Interviewer: The target is a cyclic nucleotide-binding domain-containing protein from Bacteroidota.

Target sequence: MYAEILRTTGSYLDAEVEIFERMITVREVGKNTVLLQKGDIARSIYCLLEGAVRQYDVIPDAGHNVINLHIAGEWFLNYESLIAQRPSTVFIDTFADSRILEITLDAVHYLTGRSLAFLQLNKVLEGALSRMQFFDQSMTPVEKYRSILENRPGLIQAFPLKTISSFLKVTPETLSRVRNAAARGAIS

Starting minibinder: MIVTIEADGKTYTFDTDRVSVDDDDGMPLEAAKAQLRTLDDLVRQGKGSPEIDLQRFILRQLIAALE

Predicted complex (target, then binder):
Amino acid sequence: MYAEILRTTGSYLDAEVEIFERMITVREVGKNTVLLQKGDIARSIYCLLEGAVRQYDVIPDAGHNVINLHIAGEWFLNYESLIAQRPSTVFIDTFADSRILEITLDAVHYLTGRSLAFLQLNKVLEGALSRMQFFDQSMTPVEKYRSILENRPGLIQAFPLKTISSFLKVTPETLSRVRNAAARGAIS
Amino acid sequence: MIVTIEADGKTYTFDTDRVSVDDDDGMPLEAAKAQLRTLDDLVRQGKGSPEIDLQRFILRQLIAALE
């Protein structure tokens, strides 16, 4: 049932898919459900089957600082907390009613003991690291938005303008101008 | 993913997409342990990075799987 999700990370035998399916948990969760509390140590990798998820911190007197956004079909985790086993600096919560596949680190270790093919799950971690570094390269607001349009267009549909602008580290006004210009890109 | 292991002045490389017990070069466990100690020492010296953390994580998985 979840073979396609596992196979986004690599090649697996049917017997390995069966073991994987016994080790995962699938949950339906309502919107605004906290999956990782700031200060807690992350223990799981997730795949978002339906819904919307954000990673954010709360700035005193200012609101949410969005660190990451996730849409259906995407794997997600808090990289720093999971990898280094240190307290998370952010919250992870659902932004919509969601269906989530979860696999714990203990389950990952069990799987790799059963077959080294499960080292391919580390492609999820490599992707998370790459996404962290992508926005740290001083991209302009136009470049950030075009990257989303090209690589993750569903993100524009899943989140309101203010949430996306926080993620891109631009003002809502700047993002509005960039989005309007992109909508007229064939005219410009 | 390519993981690099340095031990005894030699460099070992494996691709996590192709790793299997039958394809190992004969000393991956001790090389992996030695590299993990080296990377742990770098982190203790304040020379860590997100990339080093990922390598340490993968090495721990490999060590646990081979023991």

Designer: Every structure and outcome here is a computed prediction, with nothing measured in a lab.

Interviewer: The first mutant makes L54I and L62A in the binder's third helix. L54 packs against target L125 and E126, while L62 only grazes target L119. What happens?

Designer: It ranks far below the starting design, our reference, and has no dependable pose. Isoleucine branches nearer the backbone and alanine offers less surface, so either could spoil the fit.

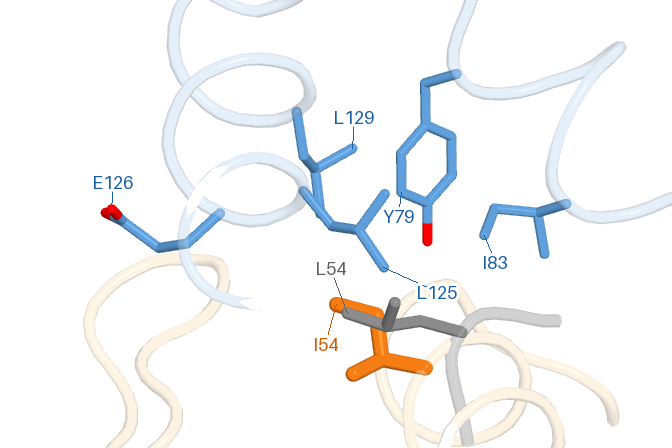
L54I near target L125 and E126, with the old side chain gray, the new one orange and target residues blue. Here and below, any dashes link polar atoms that lie close in one sampled model; the description keeps to bonds found in a majority of the models.

Interviewer: What about D17T, D53Y, L62Q and A65V? Binder A65 rests on target T112, while D17 brushes Q120 and K123, D53 brushes I83, and L62 brushes L119.

Designer: The predicted effect is strongly negative. No convincing complex emerges, so contacts cannot tell us which substitution is responsible.

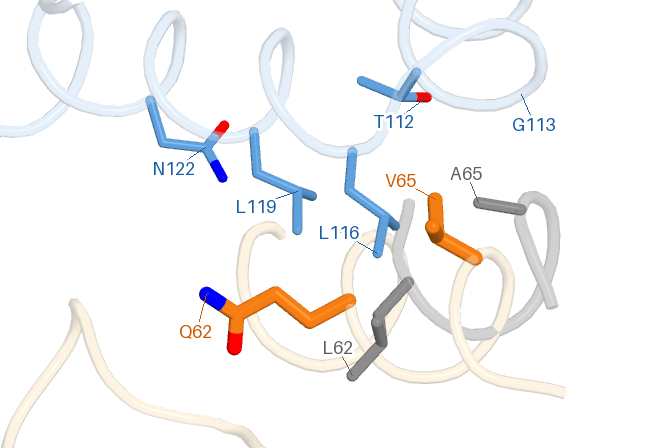
A65V and L62Q with target T112, L116 and L119.

Interviewer: Take V19A, P50Q, E51F and F57E. V19 packs on target L116 and L119, and P50 makes a backbone hydrogen bond to Y79. E51 touches L129 and hydrogen-bonds to Q133, and F57 sits against I83, L105 and L125.

Designer: This mutant ranks much lower, without a reliable placement. Putting a carboxylate on that hydrophobic patch is a plausible cost, though it isn't isolated.

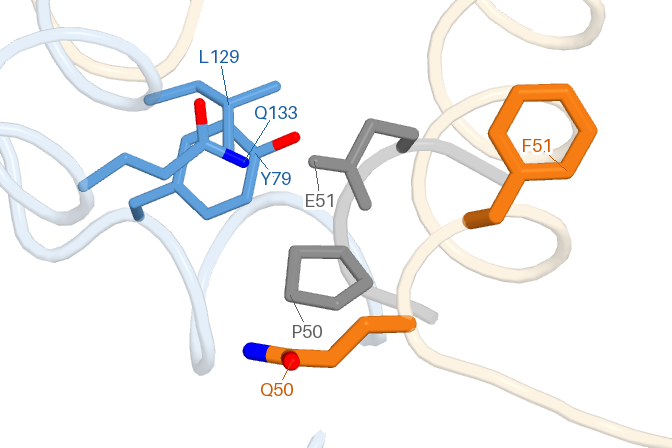
E51F and P50Q overlaid on the reference pose, near target Y79, L129 and Q133.

Interviewer: And D17F with V19L, in the binder's loop? D17 skims target Q120 and K123, and V19 leans on L116 and L119.

Designer: The ranking is essentially unchanged, and the reference stays. F17 packs against K123, while L19 keeps just a faint touch on L116, so gain and loss may cancel.

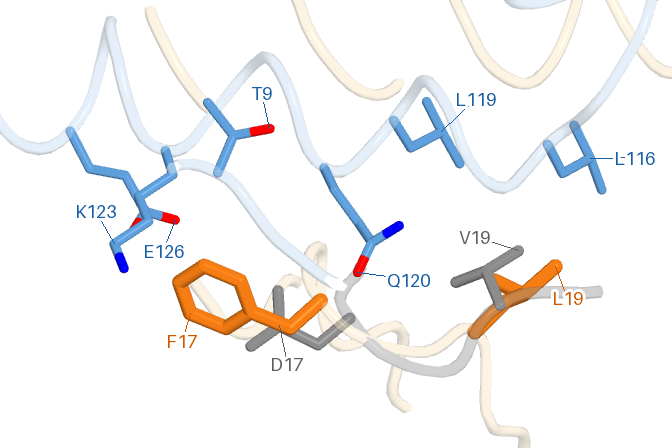
D17F and V19L with target L116, L119 and K123.

Interviewer: Suppose F57V comes alone, replacing the ring that meets target I83, L105 and L125.

Designer: It ranks far lower, and no pose can be trusted. Valine is hydrophobic too, but probably too short to span those residues as phenylalanine does.

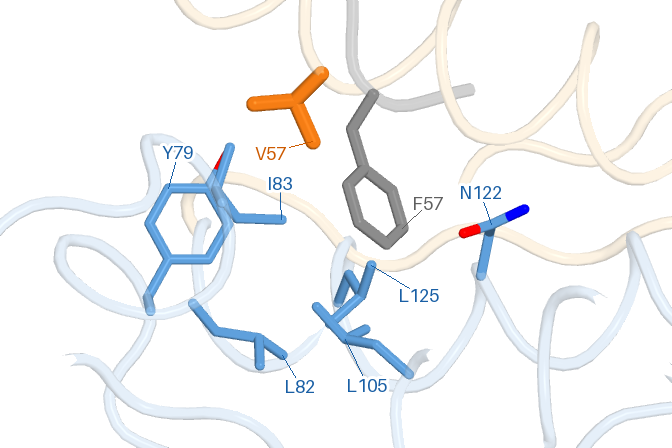
F57V overlaid on the reference pose, facing target I83, L105 and L125.

Interviewer: Next come D53Y, I58V, Q61E and L66D. I58 packs on target N122, and Q61 hydrogen-bonds to N122 and touches L119. D53 and L66 just reach I83 and L116, respectively.

Designer: The effect is predicted to be heavily negative, leaving the binding mode unresolved. New acidic groups beside target leucines may be unwelcome, but the blame can't be assigned.

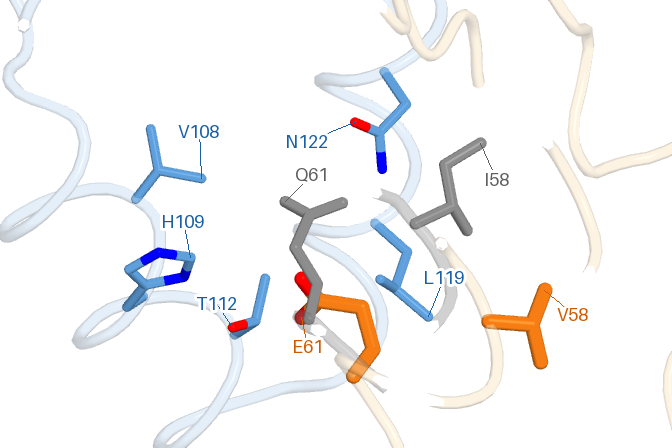
Q61E and I58V overlaid on the reference pose, near target L119 and N122.

Interviewer: How does L62K fare? The leucine makes only glancing contact with target L119.

Designer: It ranks far higher and becomes the reference. K62 packs on L119 and the pose shifts: binder V21 gains target Q120, N122 and K123, while A65 leaves T112. Lysine's long hydrocarbon stem may suit this spot by covering the leucine while its charge stays in water.

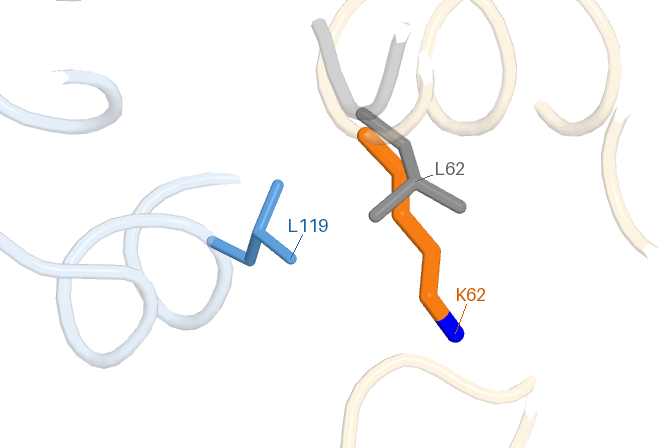
L62K beside target L119.

Interviewer: With K62 in place, consider I58L and A64G. I58 lies against target N122, and A64 has no steady contact.

Designer: That pair ranks lower. L58 still meets N122, but the binder loses packing from V21 to Q120, L54 to E126 and K62 to L119. Either leucine's different branching or glycine's loosening of the helix could explain it.

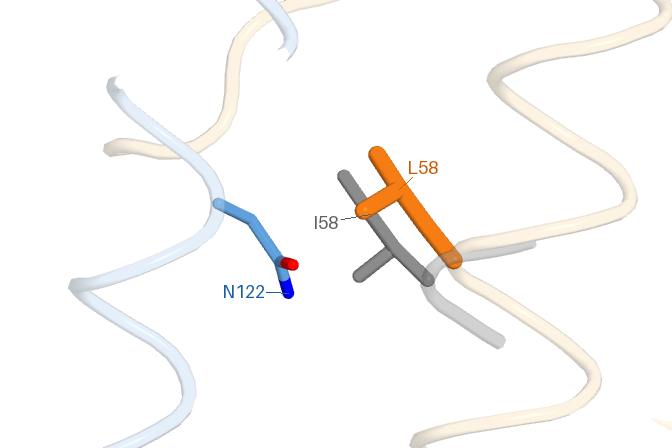
I58L beside target N122.

Interviewer: What of P50I and F57H? P50 has its backbone bond to target Y79, and F57 now rests on I83 and L125.

Designer: The mutant falls far below the reference, with no credible docking. Histidine's smaller, polar ring may cover that patch poorly, though losing the proline could also matter.

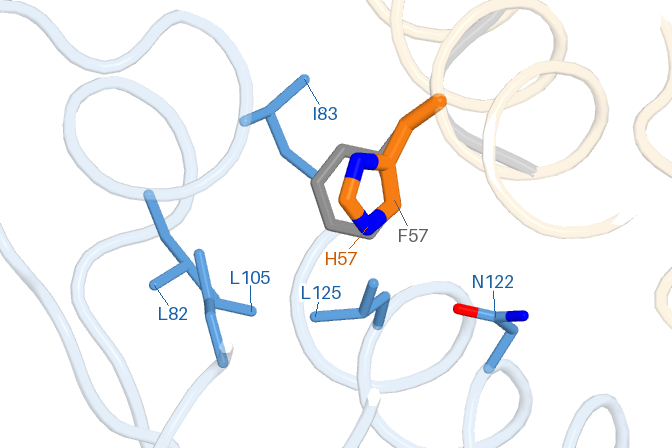
F57H overlaid on the reference pose, near target I83 and L125.

Interviewer: Another combines E51L, D53E, I58T and L66K. E51 engages target L129 and Q133, and I58 packs on N122, while D53 grazes I83 and L66 grazes L116.

Designer: The predicted effect is negative, and the binder adopts a different pose. L51 lies among target L119, L121, N122 and L125, with a backbone bond to N122. T58 meets Q85 and L105 and hydrogen-bonds to H109, while E53 and K66 find no steady partner. The new leucine may draw the binder into a less favorable arrangement.

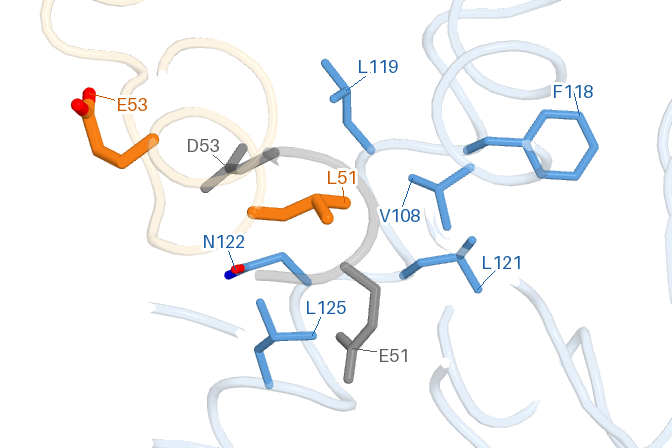
E51L and D53E with the old binder overlaid on the new pose, near target L119, L121, N122 and L125.

Interviewer: And D24F with E51K? D24, in the binder's first helix, has no steady contact, while E51 packs on target L129 and hydrogen-bonds to Q133.

Designer: This ranks higher, and both substitutions enter the reference. K51 keeps L129 without the Q133 bond, and F24 has no lasting contact. Binder V21 gains a backbone bond to E126 and loses Q120. Removing negative charges may help near the target's acidic E126, but neither substitution earns the credit alone.

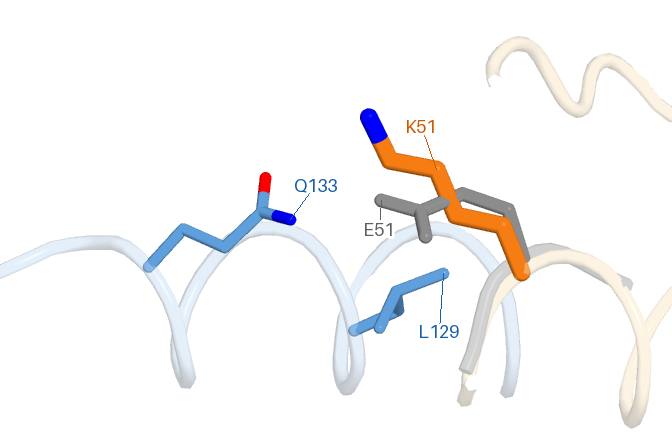
E51K with target L129 and Q133.

Interviewer: From there, take V19L, K51Q, D53E and K62R. K51 packs on target L129 and K62 on L119. V19 now skims E126 and L129, and D53 skims I83.

Designer: It ranks lower. The substituted positions keep much the same partners, but V21's backbone bond to E126 disappears. The contacts don't reveal which change causes that.

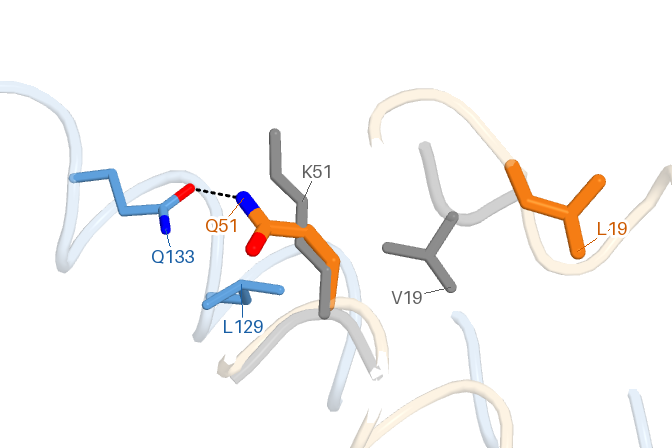
K51Q and V19L, with target L129 and Q133.

Interviewer: What about K51R, F57N, Q61S and K62R? The lysines lie on target L129 and L119, F57 covers I83, L105 and L125, and Q61 touches L119 and hydrogen-bonds to N122.

Designer: Here the predicted effect is negative. The arginines keep their partners, N57 holds I83 and hydrogen-bonds to N122, and S61 merely brushes T112 and L119. Binder L54 gains a backbone bond to Y79, while V21 loses its bond to E126. The new bonds apparently don't make up for what is lost, including the ring's hydrophobic coverage.

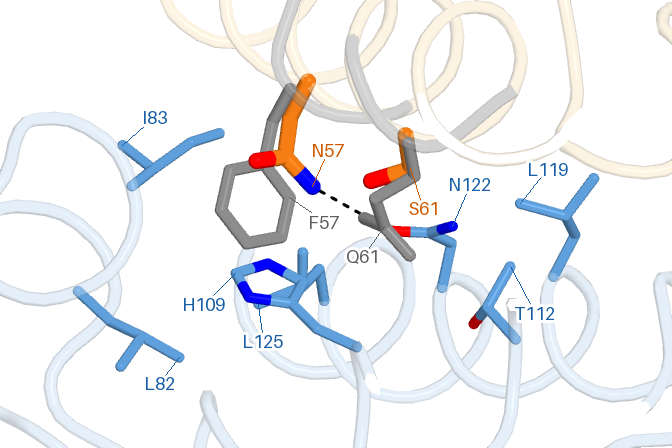
F57N and Q61S with target I83, T112, L119 and N122.

Interviewer: And Q61N by itself, shortening the side chain that reaches target L119 and N122?

Designer: The mutant ranks below the reference. N61 hydrogen-bonds to H109 instead, and although binder A65 and L66 settle on T112 and L116, that isn't enough. Glutamine's extra carbon probably lets its amide reach N122.

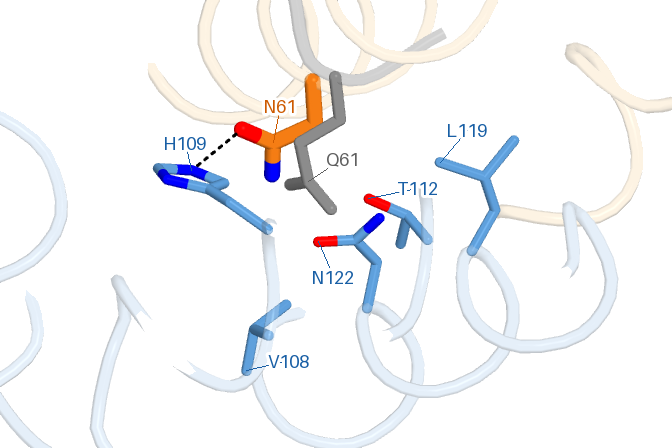
Q61N with target H109, L119 and N122.

Interviewer: Now P50K, D53Q, L54E and A65T. P50's backbone bonds to target Y79, and L54 packs on Y79, L125 and E126. D53 lightly touches I83, as A65 does T112 and L116.

Designer: It ranks much lower, and its placement is uncertain. Glutamate at 54 would face both hydrophobic L125 and acidic E126, which makes it a suspect, though an unproven one.

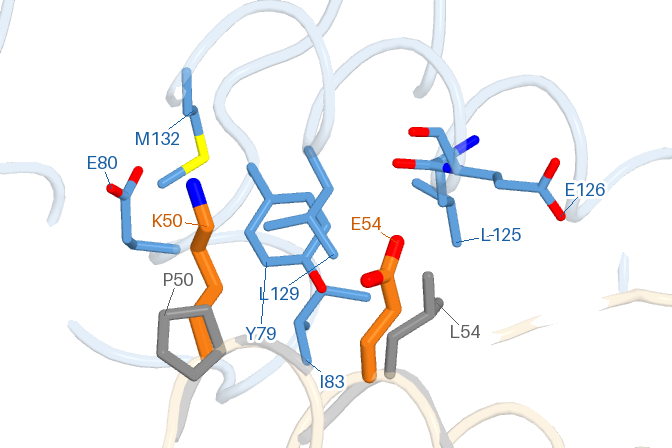
L54E and P50K overlaid on the reference pose, near target Y79, L125 and E126.

Interviewer: How about V19P, S20N, D25L and Q35A? V19 grazes target E126 and L129, S20 grazes E126, and neither D25 nor Q35 has a steady partner.

Designer: The predicted effect is positive, and this becomes the reference. L25 packs on L119 and Q120, and N20 hydrogen-bonds to K123. P19 stays peripheral and A35 makes no steady contact. Binder V21 also gains L119, and L66 gains L116. Leucine plausibly extends the hydrophobic contact where aspartate couldn't, though the credit belongs to the set.

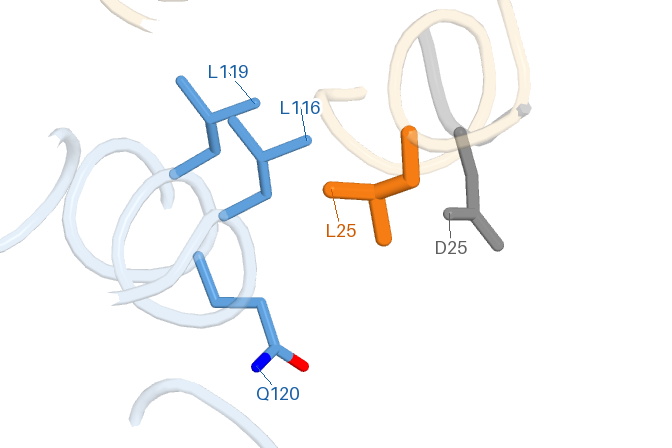
D25L with target L116, L119 and Q120.

Interviewer: Then L25Y and L54R? L25 sits on target L119 and Q120, and L54 on L125 and E126.

Designer: The ranking drops sharply. R54 keeps the same neighbors, but Y25 moves to L116. Binder N20 loses its bond to K123, and V21 comes off N122 and K123. The bulkier side chains may push this part of the binder out of place.

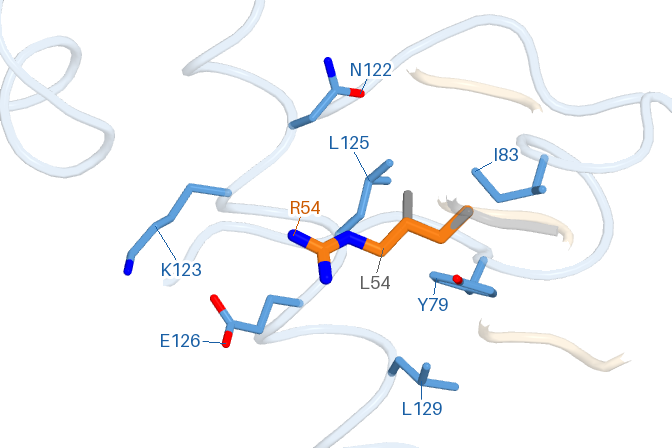
L54R with target L125 and E126.

Interviewer: Consider N20D, L25G, L54A and Q61E. N20 hydrogen-bonds to target K123 and Q61 to N122. L25 covers L119 and Q120, and L54 covers L125 and E126.

Designer: This ranks far lower. D20 lies near the like-charged E126, G25 has no steady contact, and A54 offers only a backbone bond to Y79, although E61 still bonds to N122. Binder D22's salt bridge to K123 and L66's packing on L116 also go. Charge repulsion and lost hydrophobic surface probably both contribute.

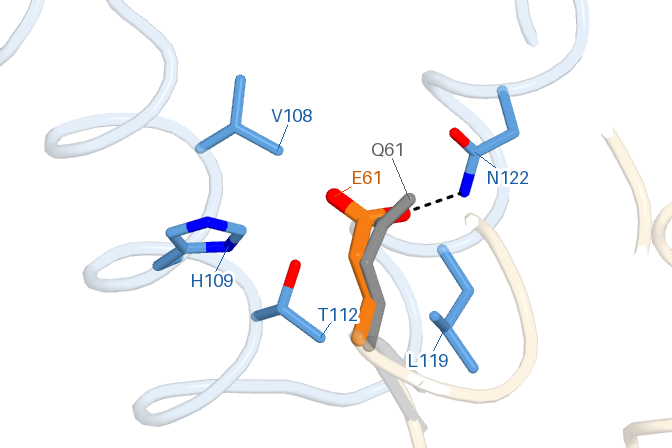
Q61E with target H109, L119 and N122.

Interviewer: Which design comes out best?

Designer: The one carrying V19P, S20N, D24F, D25L, Q35A, E51K and L62K. It ranks far above the start, with a confidently predicted interface.

Final sequence: MIVTIEADGKTYTFDTDRPNVDDFLGMPLEAAKAALRTLDDLVRQGKGSPKIDLQRFILRQKIAALE

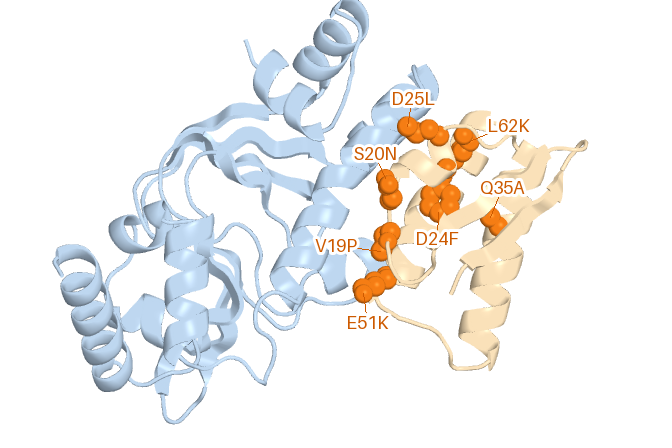
The final complex, with the target pale blue, the binder pale orange and side chains that differ from the start as orange spheres.

Interviewer: What does this target want from a binder?

Designer: The predictions favor a third helix that lays hydrophobic side chains across the target's helices: F57 on I83, L105 and L125, and L54 on L125 and E126. Around target N122, they favor binder I58 for packing and Q61 for a hydrogen bond. Lysine at 62, lying on L119, is the clearest single gain. P50 bonds through its backbone to Y79, K51 rests on L129, and A65 and L66 meet T112 and L116.

The first helix and adjoining loop supply another foothold. Binder V21 and L25 cover the region around target L119, V21's backbone bonds to E126, and polar N20 and acidic D22 pair with K123.

The predictions disfavor shortening F57 or Q61. With less certainty, since those substitutions come in groups, they also disfavor replacing L54, I58, P50 or L25, swapping K62 for arginine, and placing acidic side chains near target E126 or on the hydrophobic patch.